Side-chain swaps in a minibinder against a Paenibacillus DUF2573 protein

A lone tryptophan marks one side of a largely helical site on the target, a DUF2573 domain-containing protein from Paenibacillus. The binder was a helical protein of 92 residues. All structures and effects described here were computed, and none was confirmed by experiment.

Target sequence: MTDNLSASFDALLEKYADLLTGHTDTATVEKVKMWALYNHMHKTMPNLTRHWNNANPEGKAAVRALFEEIKQMNEAHRANEGDEQ

Starting binder sequence: SERDRRFFELALENLEVVFAIVDGDDTPENFRKMDELFDQIHELSQGSPVLFTVKLMISMVHTLYAVTGNPDATRELAEAVVRIVRRLLAEV

Here is the predicted structure of the unmutated complex.
């Protein structure tokens, strides 16, 4: 069961990266995975993410940079879709 | 287990609300229902790596819509999650 779930999750992450950014290269998929996990942790465990940020200013900056990068990739992806409409 | 069955049934119910939202029924009531079902999903997922993973998949669907506002992309991802959940439910 868990082996099948892992493969299903990996395939879902590729689809997620494609839908969000238009890219499915390994580096982009890893960034999207980290982004999704951080969003989920902050939604369900906000005290954990706040504590981690306060204790880890370099980590906080890295997460901020990741969120900005994902935002920019998504905005570029939407601009391309809008041009084709 | 009965917990797993209950979880997967709630997951499908959450995703049905997502389909209603992206199909145009994007009322405050449906967003509240989506959140209420997710809270139940969260509670049932405690201590289970399998259920945590499915919960993460559902949150990815919610976040995709929140970030993109794209109903077609959200529906496509939600349909993929439904297929995974239905397969898991059939094995319970």
């Amino acid at each position: 069961m868990t082996d099948n779930l892992s493969a299903s999750f990996d395939a879902l992450l590729e689809k997620y990266a494609d839908l969000l950014t238009g890219h499915t290269d390994t580096a982009t998929v890893e960034k999207v995975k980290m982004w999704a996990l951080y969003n989920h942790m902050h939604k369900t465990m906000p005290n954990l993410t706040r504590h981690w940020n306060n204790a880890n200013p370099e980590g906080k900056a890295a997460v901020r940079a990741l969120f900005e990068e994902i935002k920019q990739m998504n905005e570029a992806h939407r601009a391309n879709e809008g041009d084709e409409q | 287990s009965e917990r797993d069955r209950r979880f997967f049934e709630l997951a499908l119910e959450n995703l049905e609300v997502v389909f209603a939202i992206v199909d145009g029924d994007d009322t405050p009531e449906n967003f509240r229902k989506m959140d209420e079902l997710f809270d139940q999903i969260h509670e049932l997922s405690q201590g289970s790596p399998v259920l945590f993973t499915v919960k993460l998949m559902i949150s990815m669907v919610h976040t995709l819509y929140a970030v993109t506002g794209n109903p077609d992309a959200t529906r496509e991802l939600a349909e993929a999650v439904v297929r995974i959940v239905r397969r898991l439910l059939a094995e319970v």

The starting binder met the target mainly through its third and fourth helices. Each variant was compared with the parent, the best design up to that point.

The first variant combined Ser59→Asn, Thr68→Ser and Ile84→Val and was much less likely to bind, by the model. In the third helix, Asn59 lost the serine's hydrogen bond to target His40, while Ser68 kept a backbone bond to target Arg78. The shorter Val84, in the fourth helix, only grazed target Ser8. Either loss may have mattered.

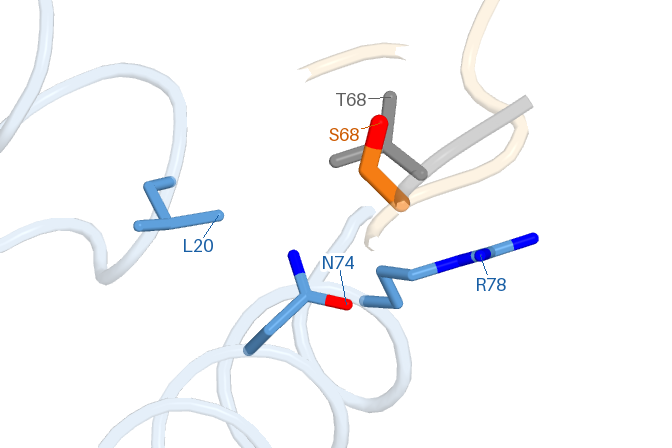
Thr68→Ser near target Leu20, Asn74 and Arg78, with the old side chain gray, the new one orange and target residues blue. Dashes in these pictures mark polar contacts in a single prediction; some don't hold up in repeat predictions, and the text doesn't count them.

Phe52→Leu, Glu76→Phe and Ala80→Ile were predicted to weaken binding sharply. The model could not place this variant reliably, so its contacts were unknown. In the parent, Phe52 lay against target His40, and Glu76 formed a salt bridge with target Lys15 that phenylalanine cannot make.

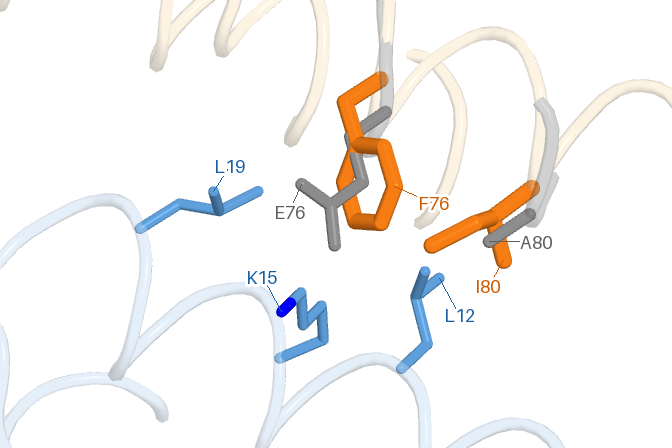
Glu76→Phe and Ala80→Ile near target Leu12, Lys15 and Leu19.

With Phe38→Tyr, Ala73→Trp, Val81→Ile and Ile84→Leu, predicted binding fell steeply and the binder's position was again uncertain. Ala73 and Val81 had rested against target Leu19 and Leu12, respectively, where larger side chains may have crowded the interface.

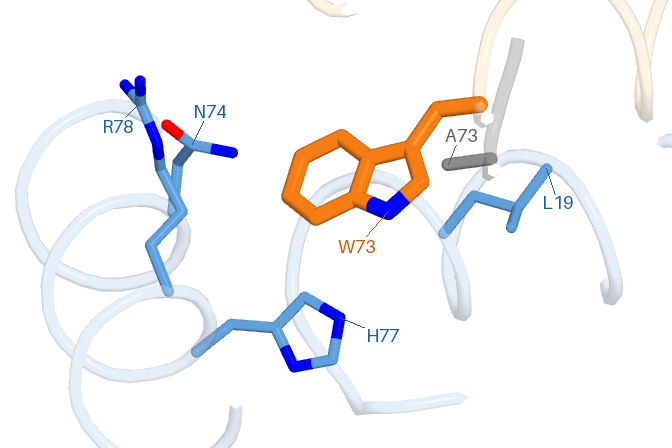
Ala73→Trp near target Leu19, Asn74, His77 and Arg78.

Pro49→Glu, Met57→Ser and Thr63→Asp, all in the third helix, were predicted to strengthen binding. Glu49 gained a hydrogen bond to the backbone of target Met1, which binder Thr53 now also touched. However, Ser57 gave up most of the methionine's contact with target Phe9 and Leu12, and Asp63 lost the threonine's contact with target Trp35, so the contacts explained the gain only partly. This variant became the parent.

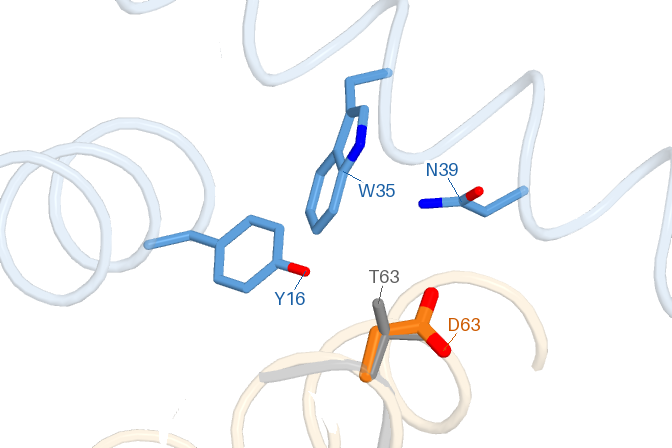
Thr63→Asp near target Tyr16, Trp35 and Asn39.

Lys55→Ala with Ala80→Gln made the design more likely to bind, by the model. Ala55 largely withdrew from target His40, and position 80 shifted its contact from target Lys15 to Leu12. Binder Phe38 reached His40, and binder Ser59 gained a hydrogen bond to target Lys43. Removing a long, positive side chain near that lysine may have helped. Both swaps were carried forward.

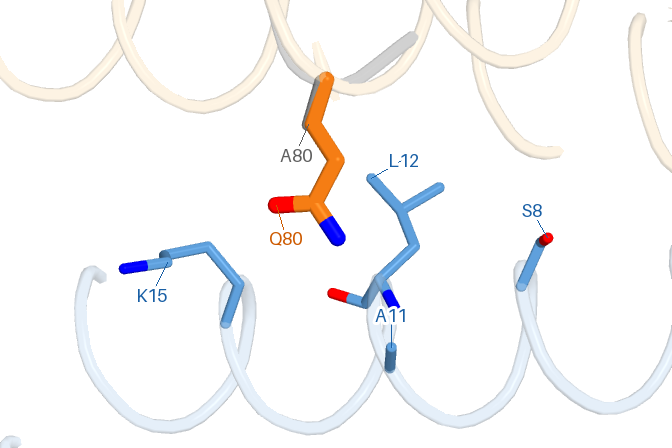
Ala80→Gln near target Ser8, Ala11, Leu12 and Lys15.

The next variant carried Ala20→Arg, Ser48→Asn, Leu77→Ile and Gln80→Ala, and predicted binding strengthened. Positions 20 and 48 had no lasting target contact before or after. Ile77 covered the same target residues as the leucine (Leu12, Lys15, Tyr16 and Leu19), while Ala80 only brushed Leu12. Binder Asp63 settled against target Trp35 and Asn39, suggesting a subtle reseating that could not be assigned to one swap. This became the parent, with alanine restored at position 80.

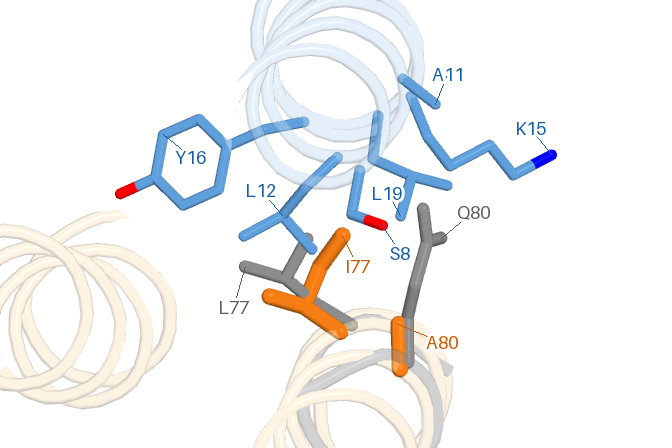
Leu77→Ile and Gln80→Ala near target Ser8, Ala11, Leu12, Lys15, Tyr16 and Leu19.

Val50→Asp, Ala55→Ser, His62→Gln and Asp63→Thr left predicted binding about the same, and the parent was retained. Asp50 still touched target Leu5. Thr63 stayed against target Trp35 but lacked the aspartate's salt bridge to target Lys43, and binder Ser59 lost its bonds to that lysine. New contacts from binder Phe38 to target Lys43 and Thr44 may have compensated.

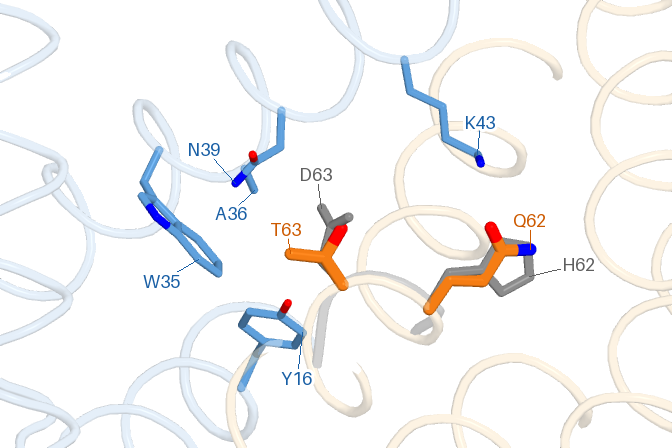
Asp63→Thr and His62→Gln near target Tyr16, Trp35, Ala36, Asn39 and Lys43.

A variant with Ser57→Asp, Ile77→Thr, Arg87→Leu and Leu88→Lys was far less likely to bind, by the model, and had no dependable placement. Asp57 would bring a charge near target Phe9 and Leu12, and Thr77 would offer that greasy face less nonpolar surface. Leu87 could not reproduce the arginine's hydrogen bond to target Ser8.

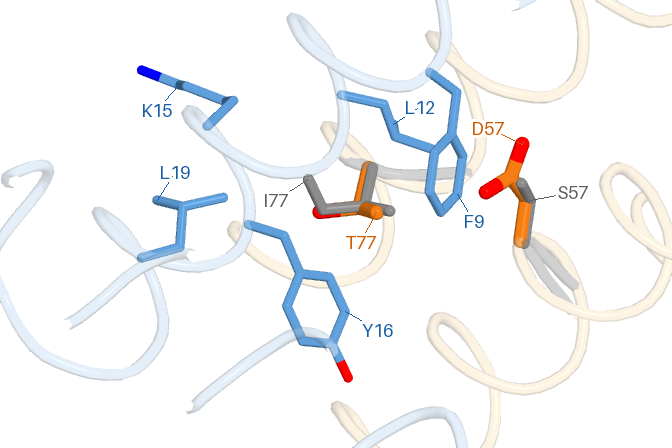
Ile77→Thr and Ser57→Asp, laid onto the parent's pose, near target Phe9, Leu12, Lys15, Tyr16 and Leu19.

Leu56→Lys, Met60→Thr and Thr68→Tyr were predicted to weaken binding greatly, and no trustworthy complex emerged. In the parent, Leu56 nestled among target Phe9, Ala36, Leu37 and His40, and Met60 spanned target Phe9, Tyr16 and Ala36. A charged lysine and a short threonine were probably poor fits for this hydrophobic centre.

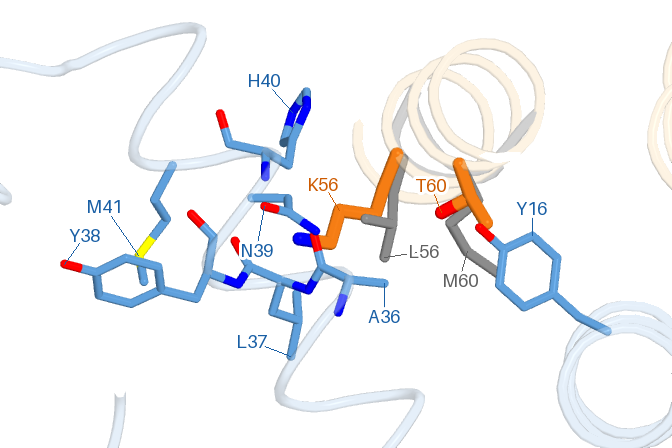
Met60→Thr and Leu56→Lys, laid onto the parent's pose, near target Tyr16, Ala36, Leu37 and His40.

Val50→Leu, Val61→Ala, Leu64→Gly and Ala73→Val brought a large drop in predicted binding. Leu50 added contact with target Phe9, and Val73 stayed against target Leu19. Gly64, however, lost the leucine's hold on target Tyr16 and Leu20. Glycine also tends to destabilize helices, making it a plausible cause.

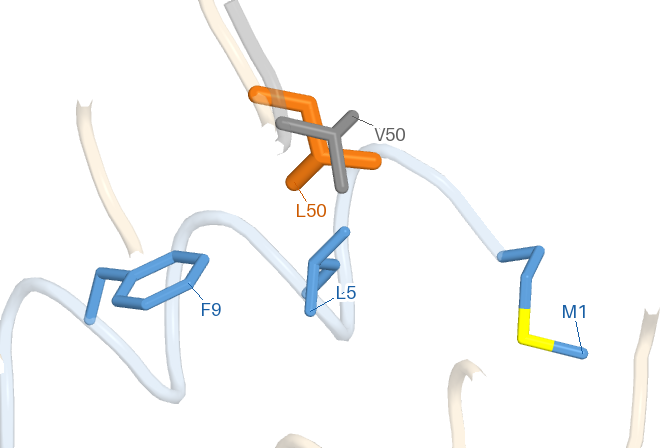
Val50→Leu near target Met1, Leu5 and Phe9.

By the model, Val67→His, Ile77→Met and Ile84→Val made binding less likely. His67 remained against target Trp35, Met77 kept the isoleucine's partners, and Val84 shifted from target Ser8 to Leu12. Backbone hydrogen bonds from binder Ser59 to target Lys43 and binder Leu64 to target Tyr16 disappeared, perhaps reflecting a poorer fit.

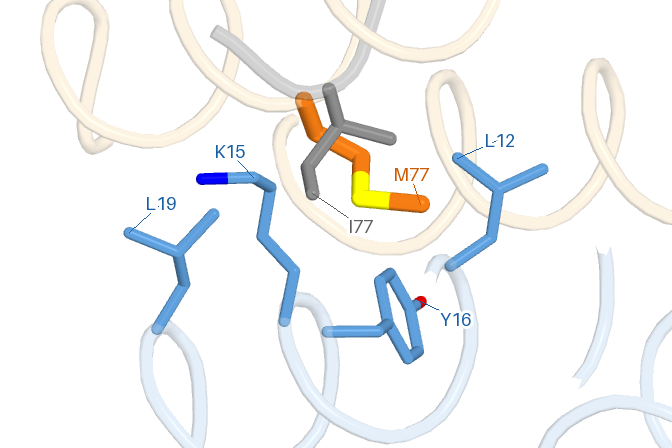
Ile77→Met near target Leu12, Lys15, Tyr16 and Leu19.

Val67→Ser with Thr68→Trp had little net effect on predicted binding and was not kept. Trp68, at the end of the third helix, spread across target Leu20, Trp35, Phe67, Ile70, Lys71 and Asn74. Meanwhile Ser67 nearly let go of Trp35 and binder Leu64 left Leu20, so the gains and losses may have cancelled.

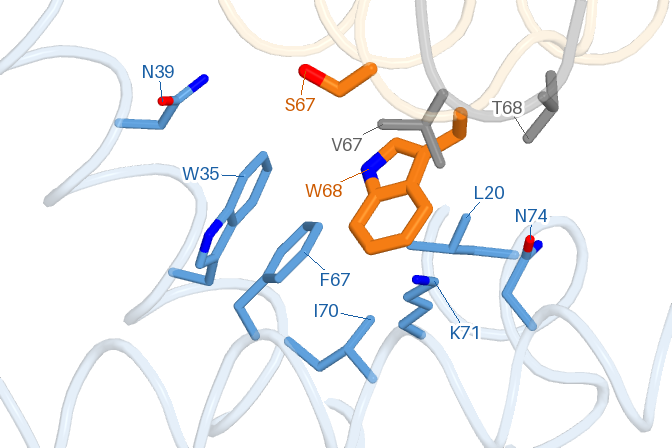
Thr68→Trp and Val67→Ser near target Leu20, Trp35, Asn39, Phe67, Ile70, Lys71 and Asn74.

Predicted binding was essentially unchanged by Thr53→Ile and Thr68→Glu, and the parent stood. Ile53 met target Leu5 and Phe9 just as the threonine had. Glu68 lost the backbone bond to target Arg78 and formed no salt bridge despite its complementary charge.

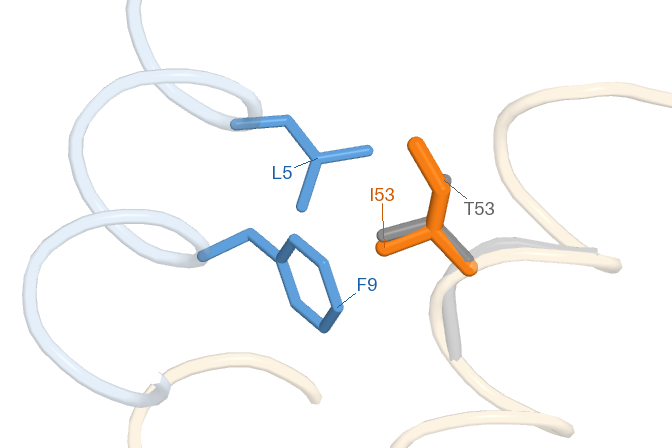
Thr53→Ile near target Leu5 and Phe9.

Met60→Phe, Val67→Trp and Ala80→Leu left the binder much less likely to bind, by the model. Each larger side chain reached further across the target: Phe60 to Leu13, Trp67 to Phe67 and Lys71, and Leu80 to Lys15. Yet binder Phe52 lost target Leu37 and binder Asp63 lost target Trp35, suggesting that the added bulk displaced the third helix.

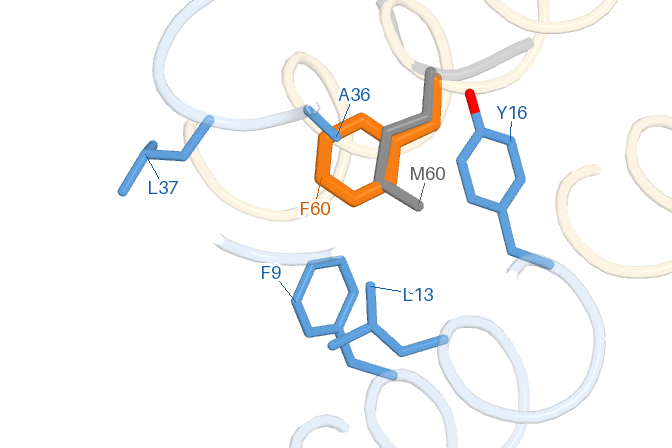
Met60→Phe near target Phe9, Leu13, Tyr16, Ala36 and Leu37.

Thr68→Ala and Ala73→Ser neither strengthened nor weakened predicted binding appreciably, and were not adopted. Ser73 preserved contact with target Leu19, while Ala68 gave up the backbone bond to target Arg78. That bond again appeared dispensable.

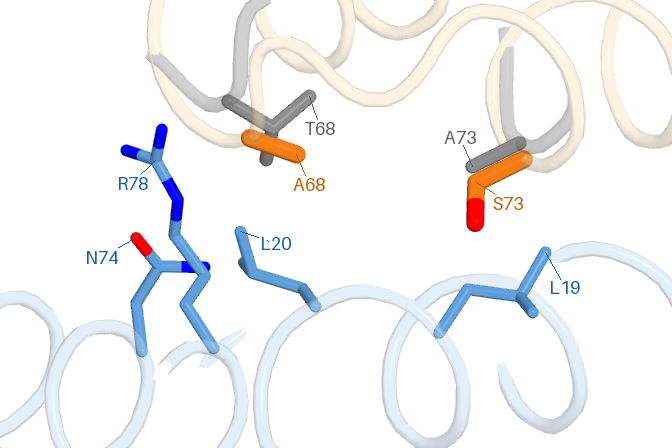
Thr68→Ala and Ala73→Ser near target Leu19, Leu20, Asn74 and Arg78.

The combination of Leu56→Gly, Val67→Phe and Glu76→Gly was predicted to weaken binding severely. The glycines removed the leucine's contacts with target Phe9, Ala36 and Leu37 and the glutamate's salt bridge to target Lys15, and may have loosened both helices. Phe67 of the binder reached target Leu20, Ile70 and Lys71, evidently without offsetting this.

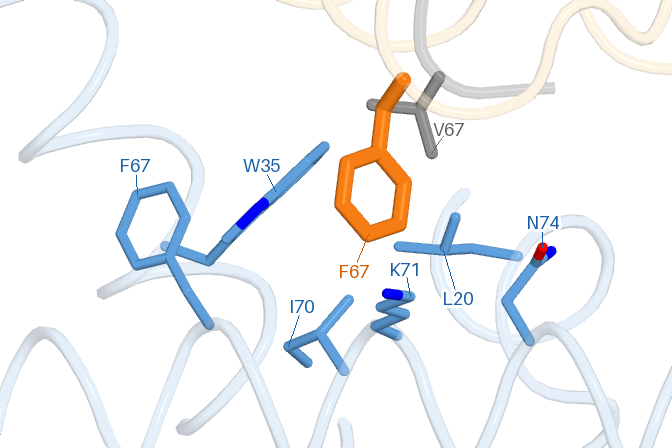
Binder Val67→Phe near target Leu20, Trp35, Phe67, Ile70, Lys71 and Asn74.

With Phe38→Leu, Ala73→Glu, Ala80→Leu and Glu91→Gln, the design was about as likely to bind as the parent, by the model, and did not replace it. Leu38, in the second helix, traded target His40 for Lys43 and Thr44, and Leu80 firmed up contact with target Leu12. Glu73 formed a salt bridge with target Arg78 but also approached target Glu81, whose repulsion may have cancelled the benefit.

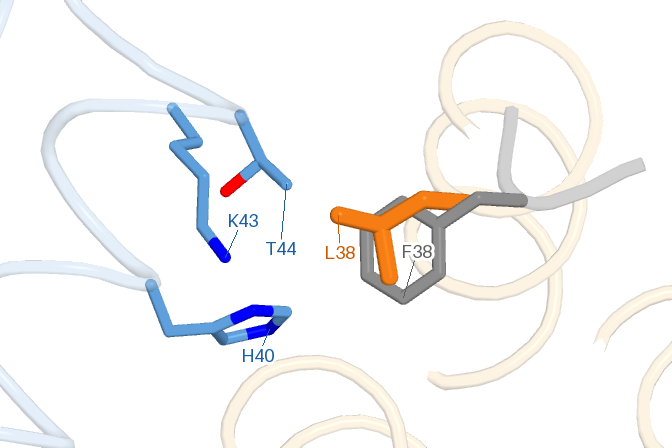
Phe38→Leu near target His40, Lys43 and Thr44.

Ser45→Ala, Ser57→Met and Asp63→Thr produced no clear change in predicted binding and were not retained. Met57 regained target Phe9 and Leu12, while Thr63 lost the salt bridge to target Lys43, which paired with binder Asp35 instead. Since restoring Met57 and Thr63 cost nothing evident here, their earlier replacement may not have driven that gain.

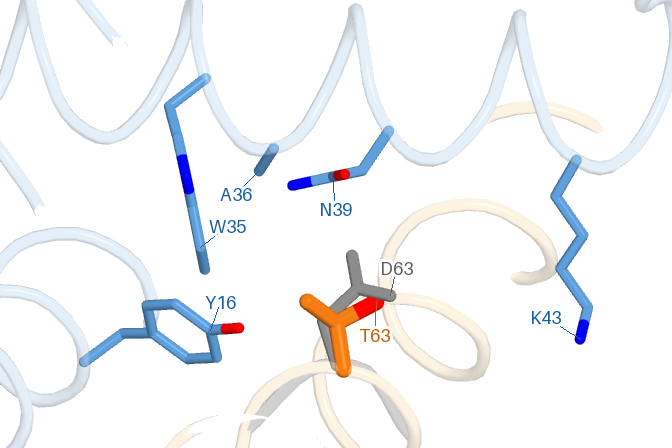
Asp63→Thr near target Tyr16, Trp35, Ala36, Asn39 and Lys43.

The best design overall was the sixth variant, which carried Ala20→Arg, Ser48→Asn, Pro49→Glu, Lys55→Ala, Met57→Ser, Thr63→Asp and Leu77→Ile. It was much more likely to bind than the starting design, by the model, and its interface was predicted with confidence.

Final binder sequence: SERDRRFFELALENLEVVFRIVDGDDTPENFRKMDELFDQIHELSQGNEVLFTVALSISMVHDLYAVTGNPDATREIAEAVVRIVRRLLAEV

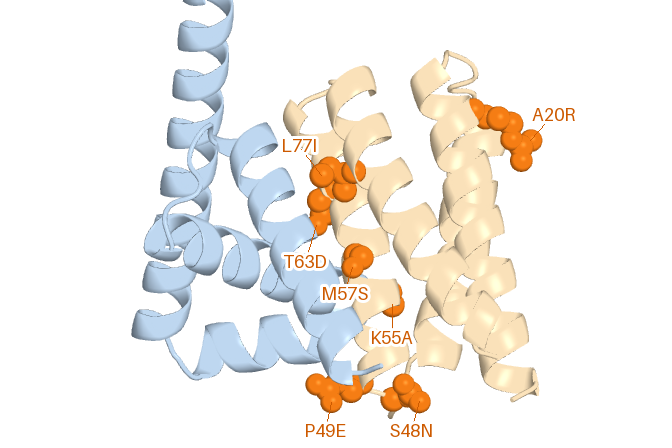
The final complex, with the target pale blue, the binder pale orange and side chains that differ from the start as orange spheres.

Because swaps were always combined, preferences at single positions remained inferences. The predictions favored an aliphatic core of binder Leu56, Met60, Leu64 and Ile77 against target Phe9, Leu12, Tyr16, Leu19, Leu20 and Ala36. Around it they favored a small hydrogen-bonding Ser59 beside target His40, an acidic Glu76 opposite target Lys15, Ile84 and Arg87 near target Ser8, and a compact residue at binder position 67 beside target Trp35. Binder positions 53, 63 and 68 accepted several side chains. The predictions argued against glycine in the contacting helices, charged or shortened residues in the core, and aromatic bulk at binder positions 60 and 67, even where it widened the contact.